# Fitting a minibinder to a heavy-metal-associated domain

How can a small helical protein cover an exposed hydrophobic patch while accommodating the charges at its rim? This site, on a heavy-metal-associated domain-containing protein from Pseudomonadota, poses that problem: a cysteine-bearing loop and the following helix present prolines, alanine and isoleucine beside basic and acidic side chains.

Target sequence: MLRMFLLLNALLALTGCDAGGPEATSQIAPQAVARTVEIELSVPGMTCPACPITVRKALEAVPGVGAVEVDFDHKTARVRYDPDRATPEQLLQATANAGYPAQPVLANRTGESP

Starting binder, 64 residues: SPKREREDVKYMEYFLKWFKKKGPDDPEVMRDFQILYDELRKVNPEKAEEYKRKVEEIERRAQQ

Co-folded model of the target and the binder:
């Protein structure tokens, strides 16, 4: 049955004025959150045991790339980068230059047709 | 970094399985090994040498 526990909320509101809540947490450098984006790339040419290392090194060489995770089983690479320093086009060019043409995995490829 | 080392060891283990199937005849196989060895050596040189010895043993047995 519907039990009205509204009274529980009133009990908690008075005790939360301690030092913890009002910090507002503006001490943080929130720009780190806003400056990193992630893209997933399909890299179907990664068919050899050393291919993931070659792809990883090519992506890591792009200025502004912070993290690269390669999934050899699914032939994908996930790249976290600073969008003020790097673009998806630069990432794709880097893998293509290394011999591993790639494409974005997400639906931002709108308008594709069989 | 222990995450990087685990990834590089995983790729080396894939290489060993692949190498046992293909054999040492393929010069592209040994180029792939060199790439894997160089990366693993940066984070764990002793383990890189272990894999190098394993590859050399596989090559030697293939000549018999």
């Amino acid at each position: 049955m519907l039990r009205m526990f509204l009274l529980l909320n009133a009990l908690l509101a008075l005790t939360g004025c301690d030092a913890g809540g009002p910090e507002a947490t503006s001490q943080i450098a929130p720009q780190a959150v806003a400056r990193t984006v992630e893209i997933e790339l399909s890299v179907p040419g990664m068919t050899c045991p050393a291919c993931p290392i070659t792809v990883r090194k090519a992506l890591e060489a792009v200025p502004g790339v912070g993290a690269v995770e390669v999934d050899f089983d699914h032939k994908t690479a996930r790249v976290r980068y600073d969008p003020d320093r790097a673009t998806p086009e630069q990432l794709l060019q880097a893998t293509a230059n290394a011999g591993y043409p790639a494409q974005p995995v997400l639906a931002n490829r709108t308008g594709e047709s069989p | 970094s222990p995450k990087r080392e685990r990834e590089d060891v995983k790729y080396m283990e894939y290489f060993l399985k692949w190498f046992k199937k293909k054999g040492p005849d393929d010069p592209e196989v040994m180029r792939d090994f060199q790439i894997l060895y160089d990366e693993l050596r940066k984070v764990n040189p002793e383990k890189a040498e272990e894999y190098k010895r394993k590859v050399e043993e596989i090559e030697r047995r293939a000549q018999q």

All structures here are computed, as is every verdict on binding; nothing is measured. Each variant is compared with the parent sequence, the best design so far. Substitutions are always in the binder, and target residues are marked as such.

## 1. E7R and Y14D

Q: What do E7R and Y14D do in helix 1?

A: The variant ranks worse and cannot be placed reliably. E7 has no lasting target contact, whereas Y14 rests against target F72 and hydrogen-bonds to target D73. Aspartate removes the ring and may repel that acid, though E7R could contribute.

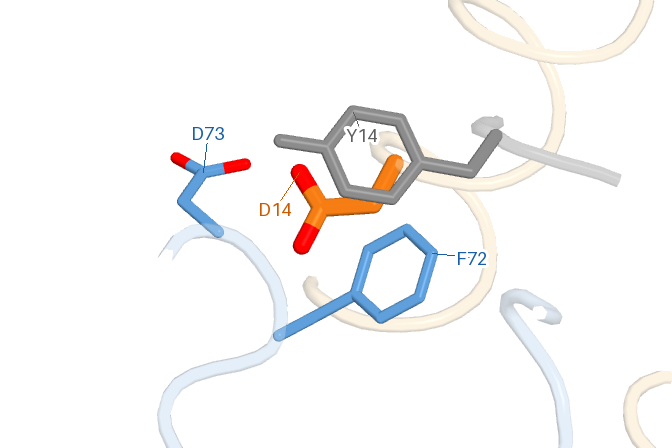
Y14D beside target F72 and D73, with the old side chain gray, the new one orange and target residues blue. Each close-up shows one of several predicted models, with close polar atoms joined by dashes; the text follows the consensus of the predictions, so the two can differ.

## 2. F15M and L36I

Q: How does the hydrophobic pair F15M and L36I fare?

A: The ranking hardly moves, so the parent stays. M15 keeps the contact with target P49, and I36 adds target I53 to leucine's partners, P49 and A50. Binder Y11 loses its hydrogen bond to the target V70 backbone, perhaps offsetting any gain.

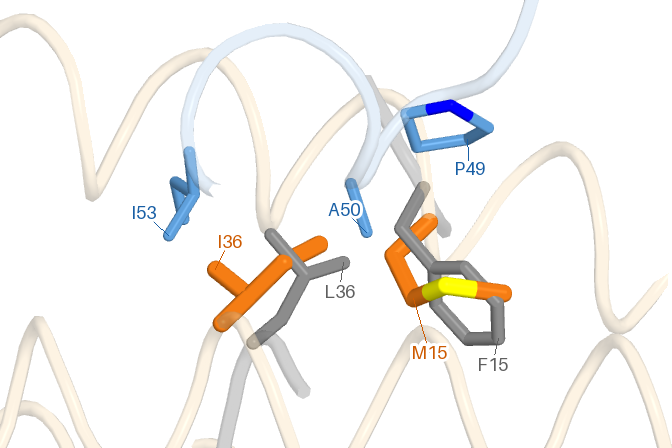
L36I and F15M with target P49, A50 and I53.

## 3. R4D

Q: What follows from reversing a helix 1 charge with R4D?

A: The calculation disfavors it, and the binding geometry becomes uncertain. R4 lies against target R56, a like charge, but forms a salt bridge with target E60. Short, acidic aspartate probably sacrifices both reach and that pairing.

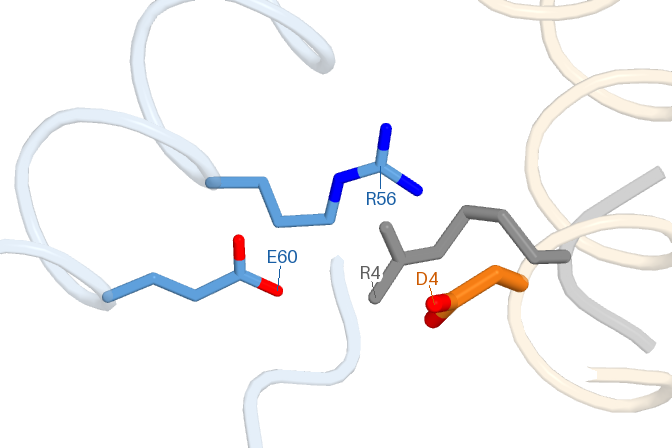
R4D near target R56 and E60.

## 4. R4T and E39Q

Q: What if R4T and E39Q neutralize charges in helices 1 and 2?

A: This is predicted to destabilize the complex, and no dependable arrangement emerges. E39 touches target I53 and pairs with target R56 and K57. Neutral replacements cannot make its salt bridges or that of R4; either loss could matter.

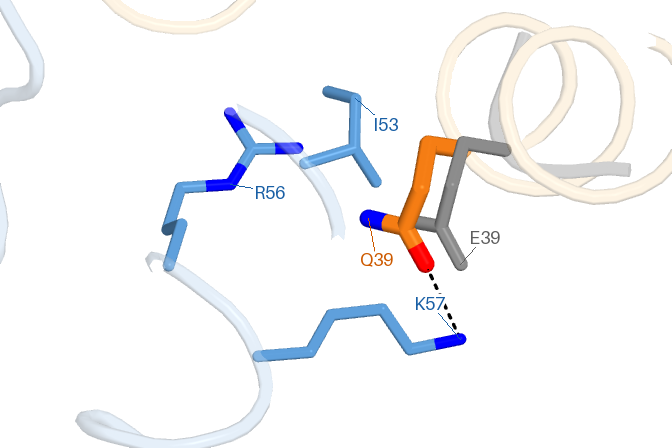
E39Q with target I53, R56 and K57.

## 5. R4Q and D8E

Q: How does helix 1 respond to R4Q with D8E?

A: The variant ranks worse, with its placement unresolved. Glutamine gives up the charge facing target E60, while glutamate lengthens the acid that pairs with target R56. Their effects cannot be separated.

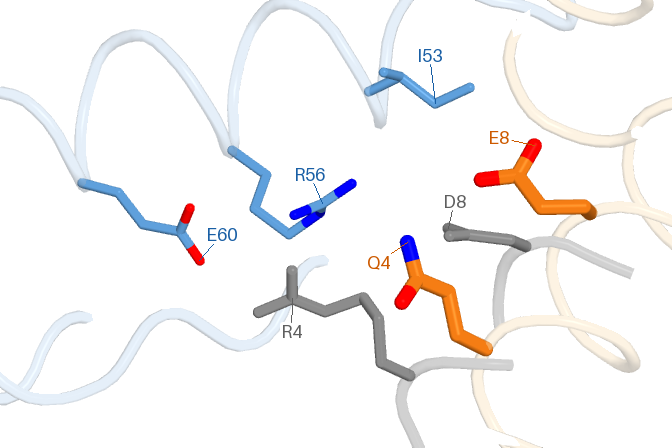
R4Q and D8E near target I53, R56 and E60.

## 6. D8Y and L36I

Q: What happens when D8Y accompanies L36I?

A: The calculation favors the pair, and both enter the parent sequence. Y8 trades a salt bridge with target R56 for a hydrogen bond and leans on target I53, which I36 also reaches. Better burial of I53 plausibly outweighs losing the bonds from binder Y11 to target V70 and binder E39 to target R56. Neither substitution is tested alone.

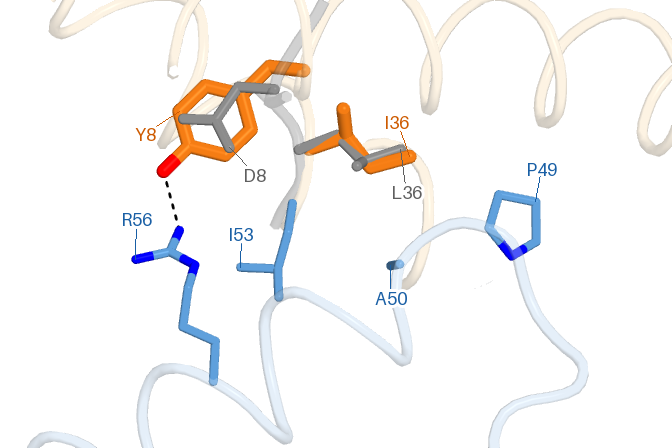
L36I and D8Y with target P49, A50, I53 and R56.

## 7. I36Y

Q: What does an aromatic ring do in helix 2, through I36Y?

A: It ranks far worse, leaving no trustworthy model of the complex. Isoleucine nestles among target P49, A50 and I53, where tyrosine is probably too bulky.

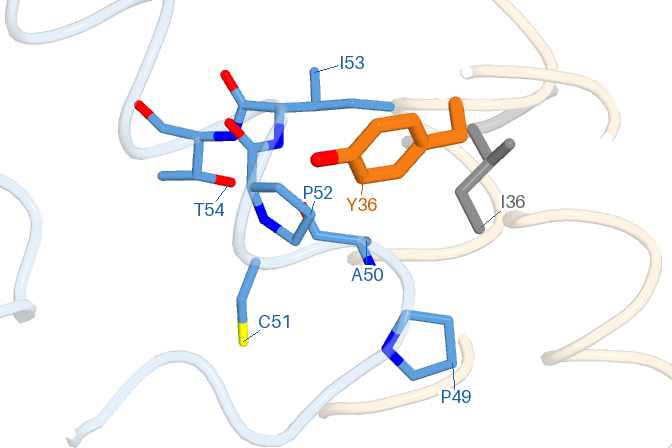
I36Y, laid onto the earlier design's pose, with target P49, A50, C51, P52, I53 and T54.

## 8. Q63L

Q: Does Q63L, near the end of helix 3, matter?

A: Predicted stability is essentially unchanged, and Q63 stays. Neither side chain engages the target consistently, so the added hydrophobicity has no evident partner.

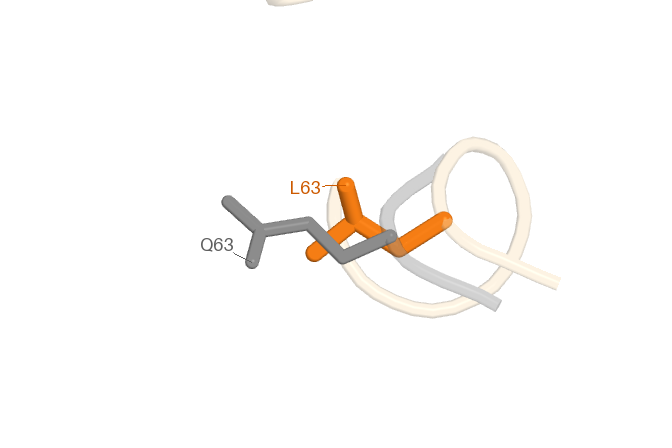
Q63L, with the old binder laid onto the new pose and no target residue close enough to draw.

## 9. D32N

Q: What comes of turning a helix 2 acid into its amide, D32N?

A: It is predicted to stabilize the complex greatly and joins the parent sequence. Asparagine retains contact with target C48 and A50 and adds a hydrogen bond to the A50 backbone. An amide can donate such a bond, unlike a carboxylate, and is probably less costly to bury.

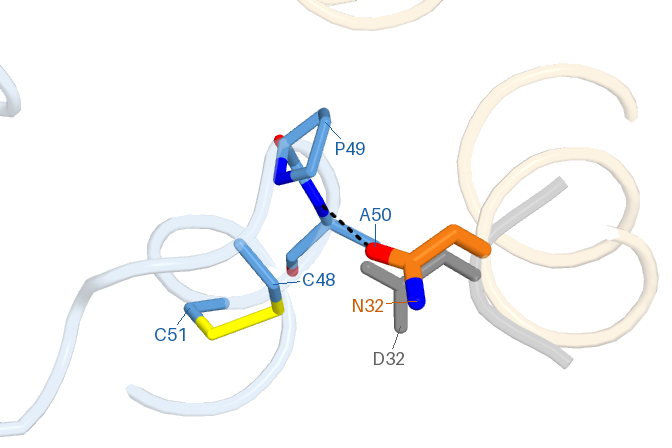
D32N with target C48, P49, A50 and C51.

## 10. I36M

Q: How does the flexible side chain of I36M compare?

A: The calculation strongly disfavors it. Methionine touches target P49 and A50 but misses I53. The original leucine also misses I53, so methionine's shape and flexibility may add to the penalty.

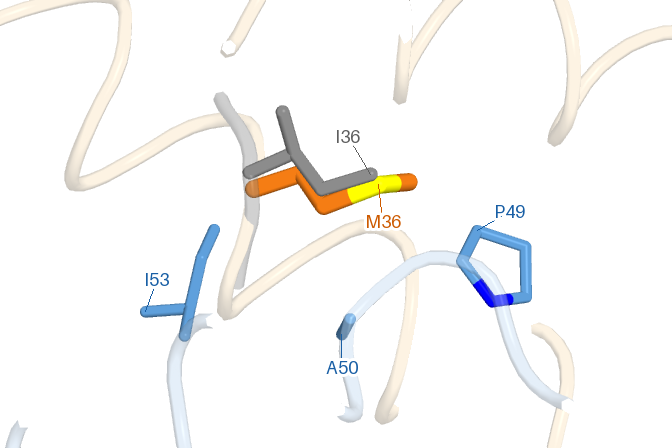
I36M with target P49, A50 and I53.

## 11. Y11F and K42Y

Q: What is the effect of Y11F in helix 1 with K42Y in helix 2?

A: The variant ranks far worse. F11 keeps target P52 and I53 but loses F72. Y42 ends the proximity of like charges at target K57 without finding a partner. The missing Y11 hydroxyl may matter, but these contacts do not settle the cause.

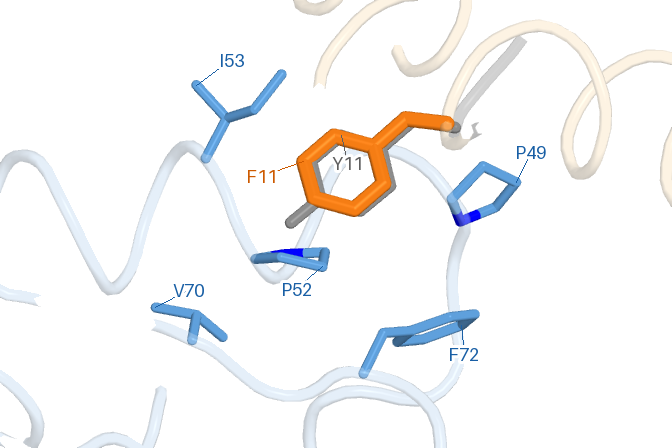
Y11F with target P49, P52, I53, V70 and F72.

## 12. F19M and V55A

Q: What about F19M in helix 1 and V55A in helix 3?

A: Together they rank better, and both are carried forward. Neither position holds a target contact before or after, so the interface offers no explanation. A change in the binder's own packing is one possibility.

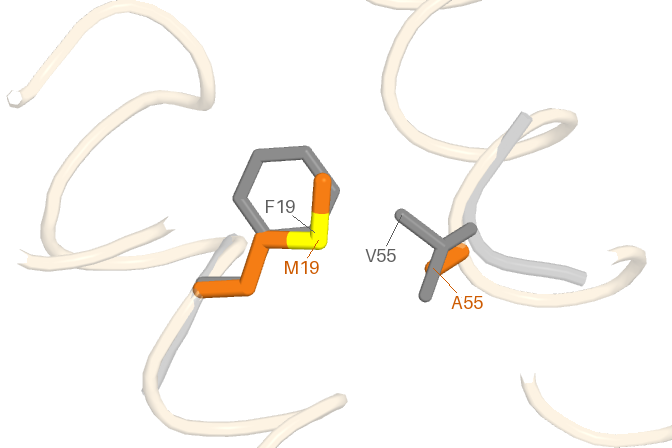
F19M and V55A, with no target residue close enough to draw.

## 13. R4E and I35E

Q: How do the glutamates of R4E and I35E fare?

A: They are predicted to destabilize the complex. E4 no longer sits near target R56. E35 keeps isoleucine's contacts with target A50 and I53 and hydrogen-bonds to target T54, but burying its charge may cost more than that repays. Binder E39 and K42 also lose contacts with target K57.

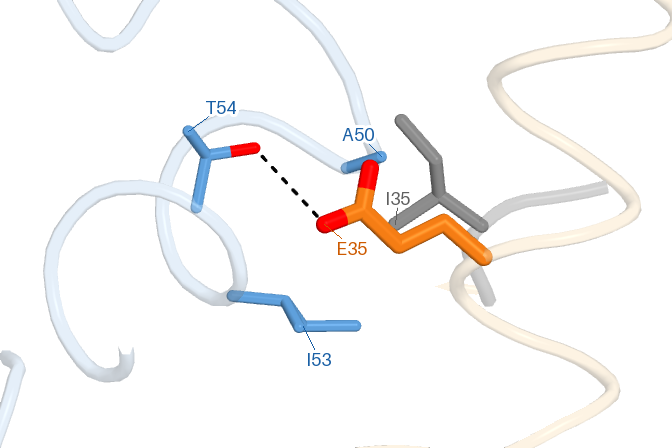
I35E with target A50, I53 and T54.

## 14. K3A and E39L

Q: What results from the nonpolar replacements K3A and E39L?

A: The variant is heavily disfavored, and the binder shifts position. In the parent, K3 pairs with target E69 and E39 with target K57. Both salt bridges vanish, although L39 still touches target I53. Binder Y8 also loses target I53 and R56.

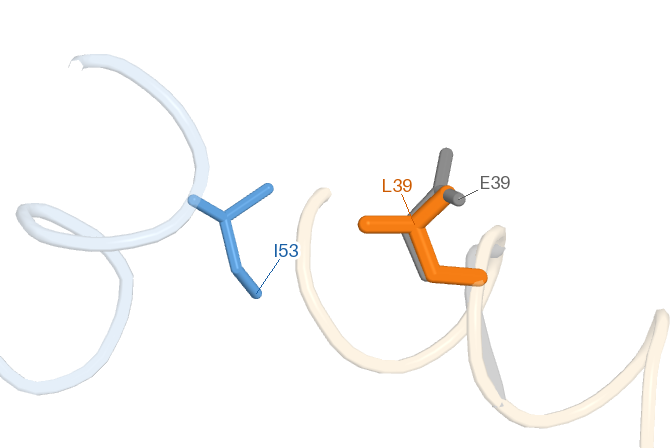
E39L near target I53, with the old binder laid onto the new pose.

## 15. R4W and Y11V

Q: What if R4W adds a ring to helix 1 while Y11V removes one?

A: The pair ranks worse. W4 lies against target R56 without a like charge, but V11 touches target P49 instead of P52 and I53, possibly leaving them poorly covered. Binder K10 also loses its salt bridge with target D73.

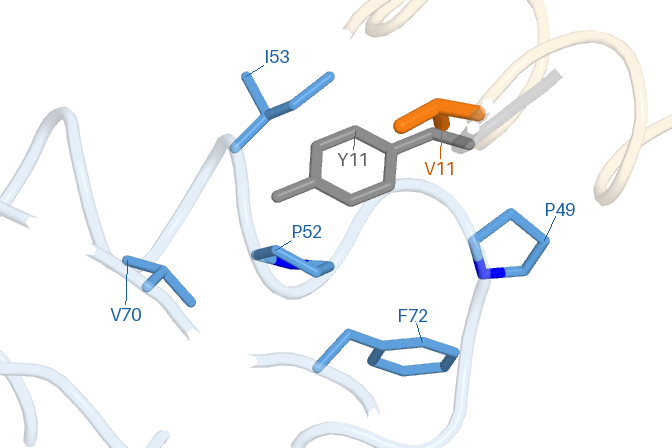
Y11V with target P49, P52, I53, V70 and F72.

## 16. E39L

Q: What does E39L do alone?

A: It is predicted to destabilize the complex sharply, even with K3 intact. Leucine preserves contact with target I53 but abandons K57, and binder Y8 loses its hydrogen bond to target R56. The acid appears to secure this basic rim.

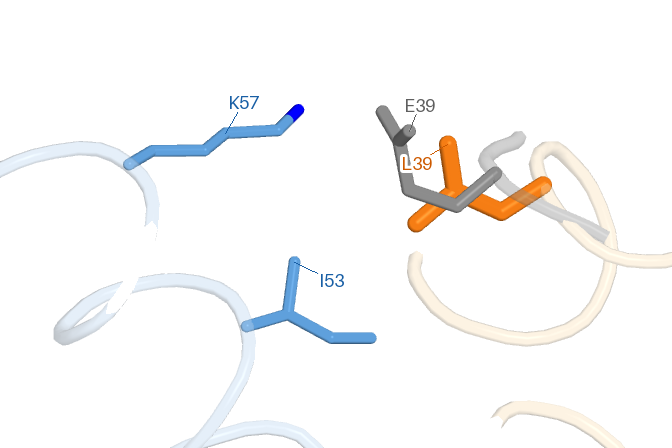
E39L with target I53 and K57.

## 17. W18Y and N32L

Q: How do W18Y in helix 1 and N32L in helix 2 perform?

A: They rank far worse, and the binder settles differently. Y18 still meets target P49, and L32 still meets target C48 and A50, but the backbone hydrogen bond disappears. That fits the D32N result, though the smaller ring at 18 may contribute.

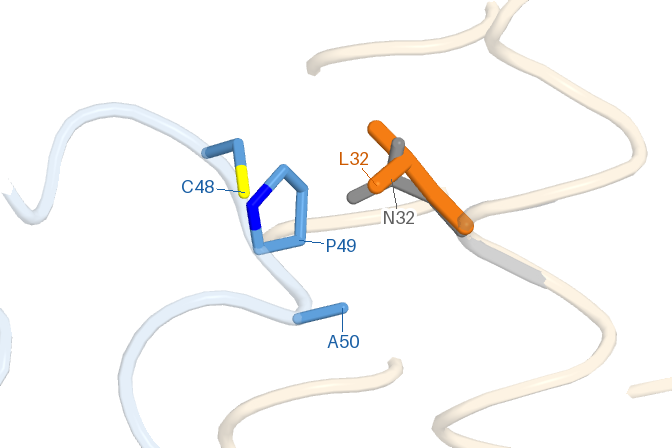
N32L with target C48, P49 and A50, with the old binder laid onto the new pose.

## What this target wants

The best design is variant 12, carrying D8Y, F19M, D32N, L36I and V55A. It ranks far better than the start, with a confidently predicted interface.

Final sequence: SPKREREYVKYMEYFLKWMKKKGPDDPEVMRNFQIIYDELRKVNPEKAEEYKRKAEEIERRAQQ

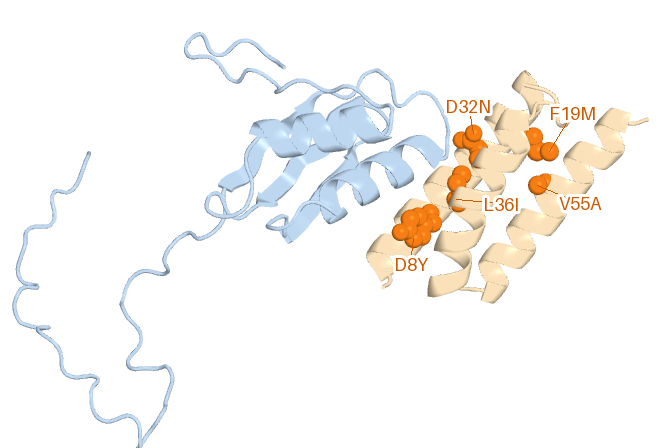
The final complex, with the target pale blue, the binder pale orange and side chains that differ from the start as orange spheres.

The predictions favor hydrophobic cover over target P49, A50, P52 and I53. Helix 1 supplies it through the aromatics Y8, Y11, Y14, F15 and W18, and helix 2 through the compact, branched I35 and I36. Several of these are tested only in pairs, so their individual importance is uncertain.

The clearest polar preferences are an amide at binder position 32, bonding to the target A50 backbone, and an acid at 39, facing target K57. Binder Y8 hydrogen-bonds to target R56, while binder K3 and K10 complement target E69 and D73.

The calculations argue against tyrosine or methionine at 36, leucine at 39 and, less certainly, a charge at 35. Every variant replacing R4 also ranks worse, although its final position beside target R56 does not explain why.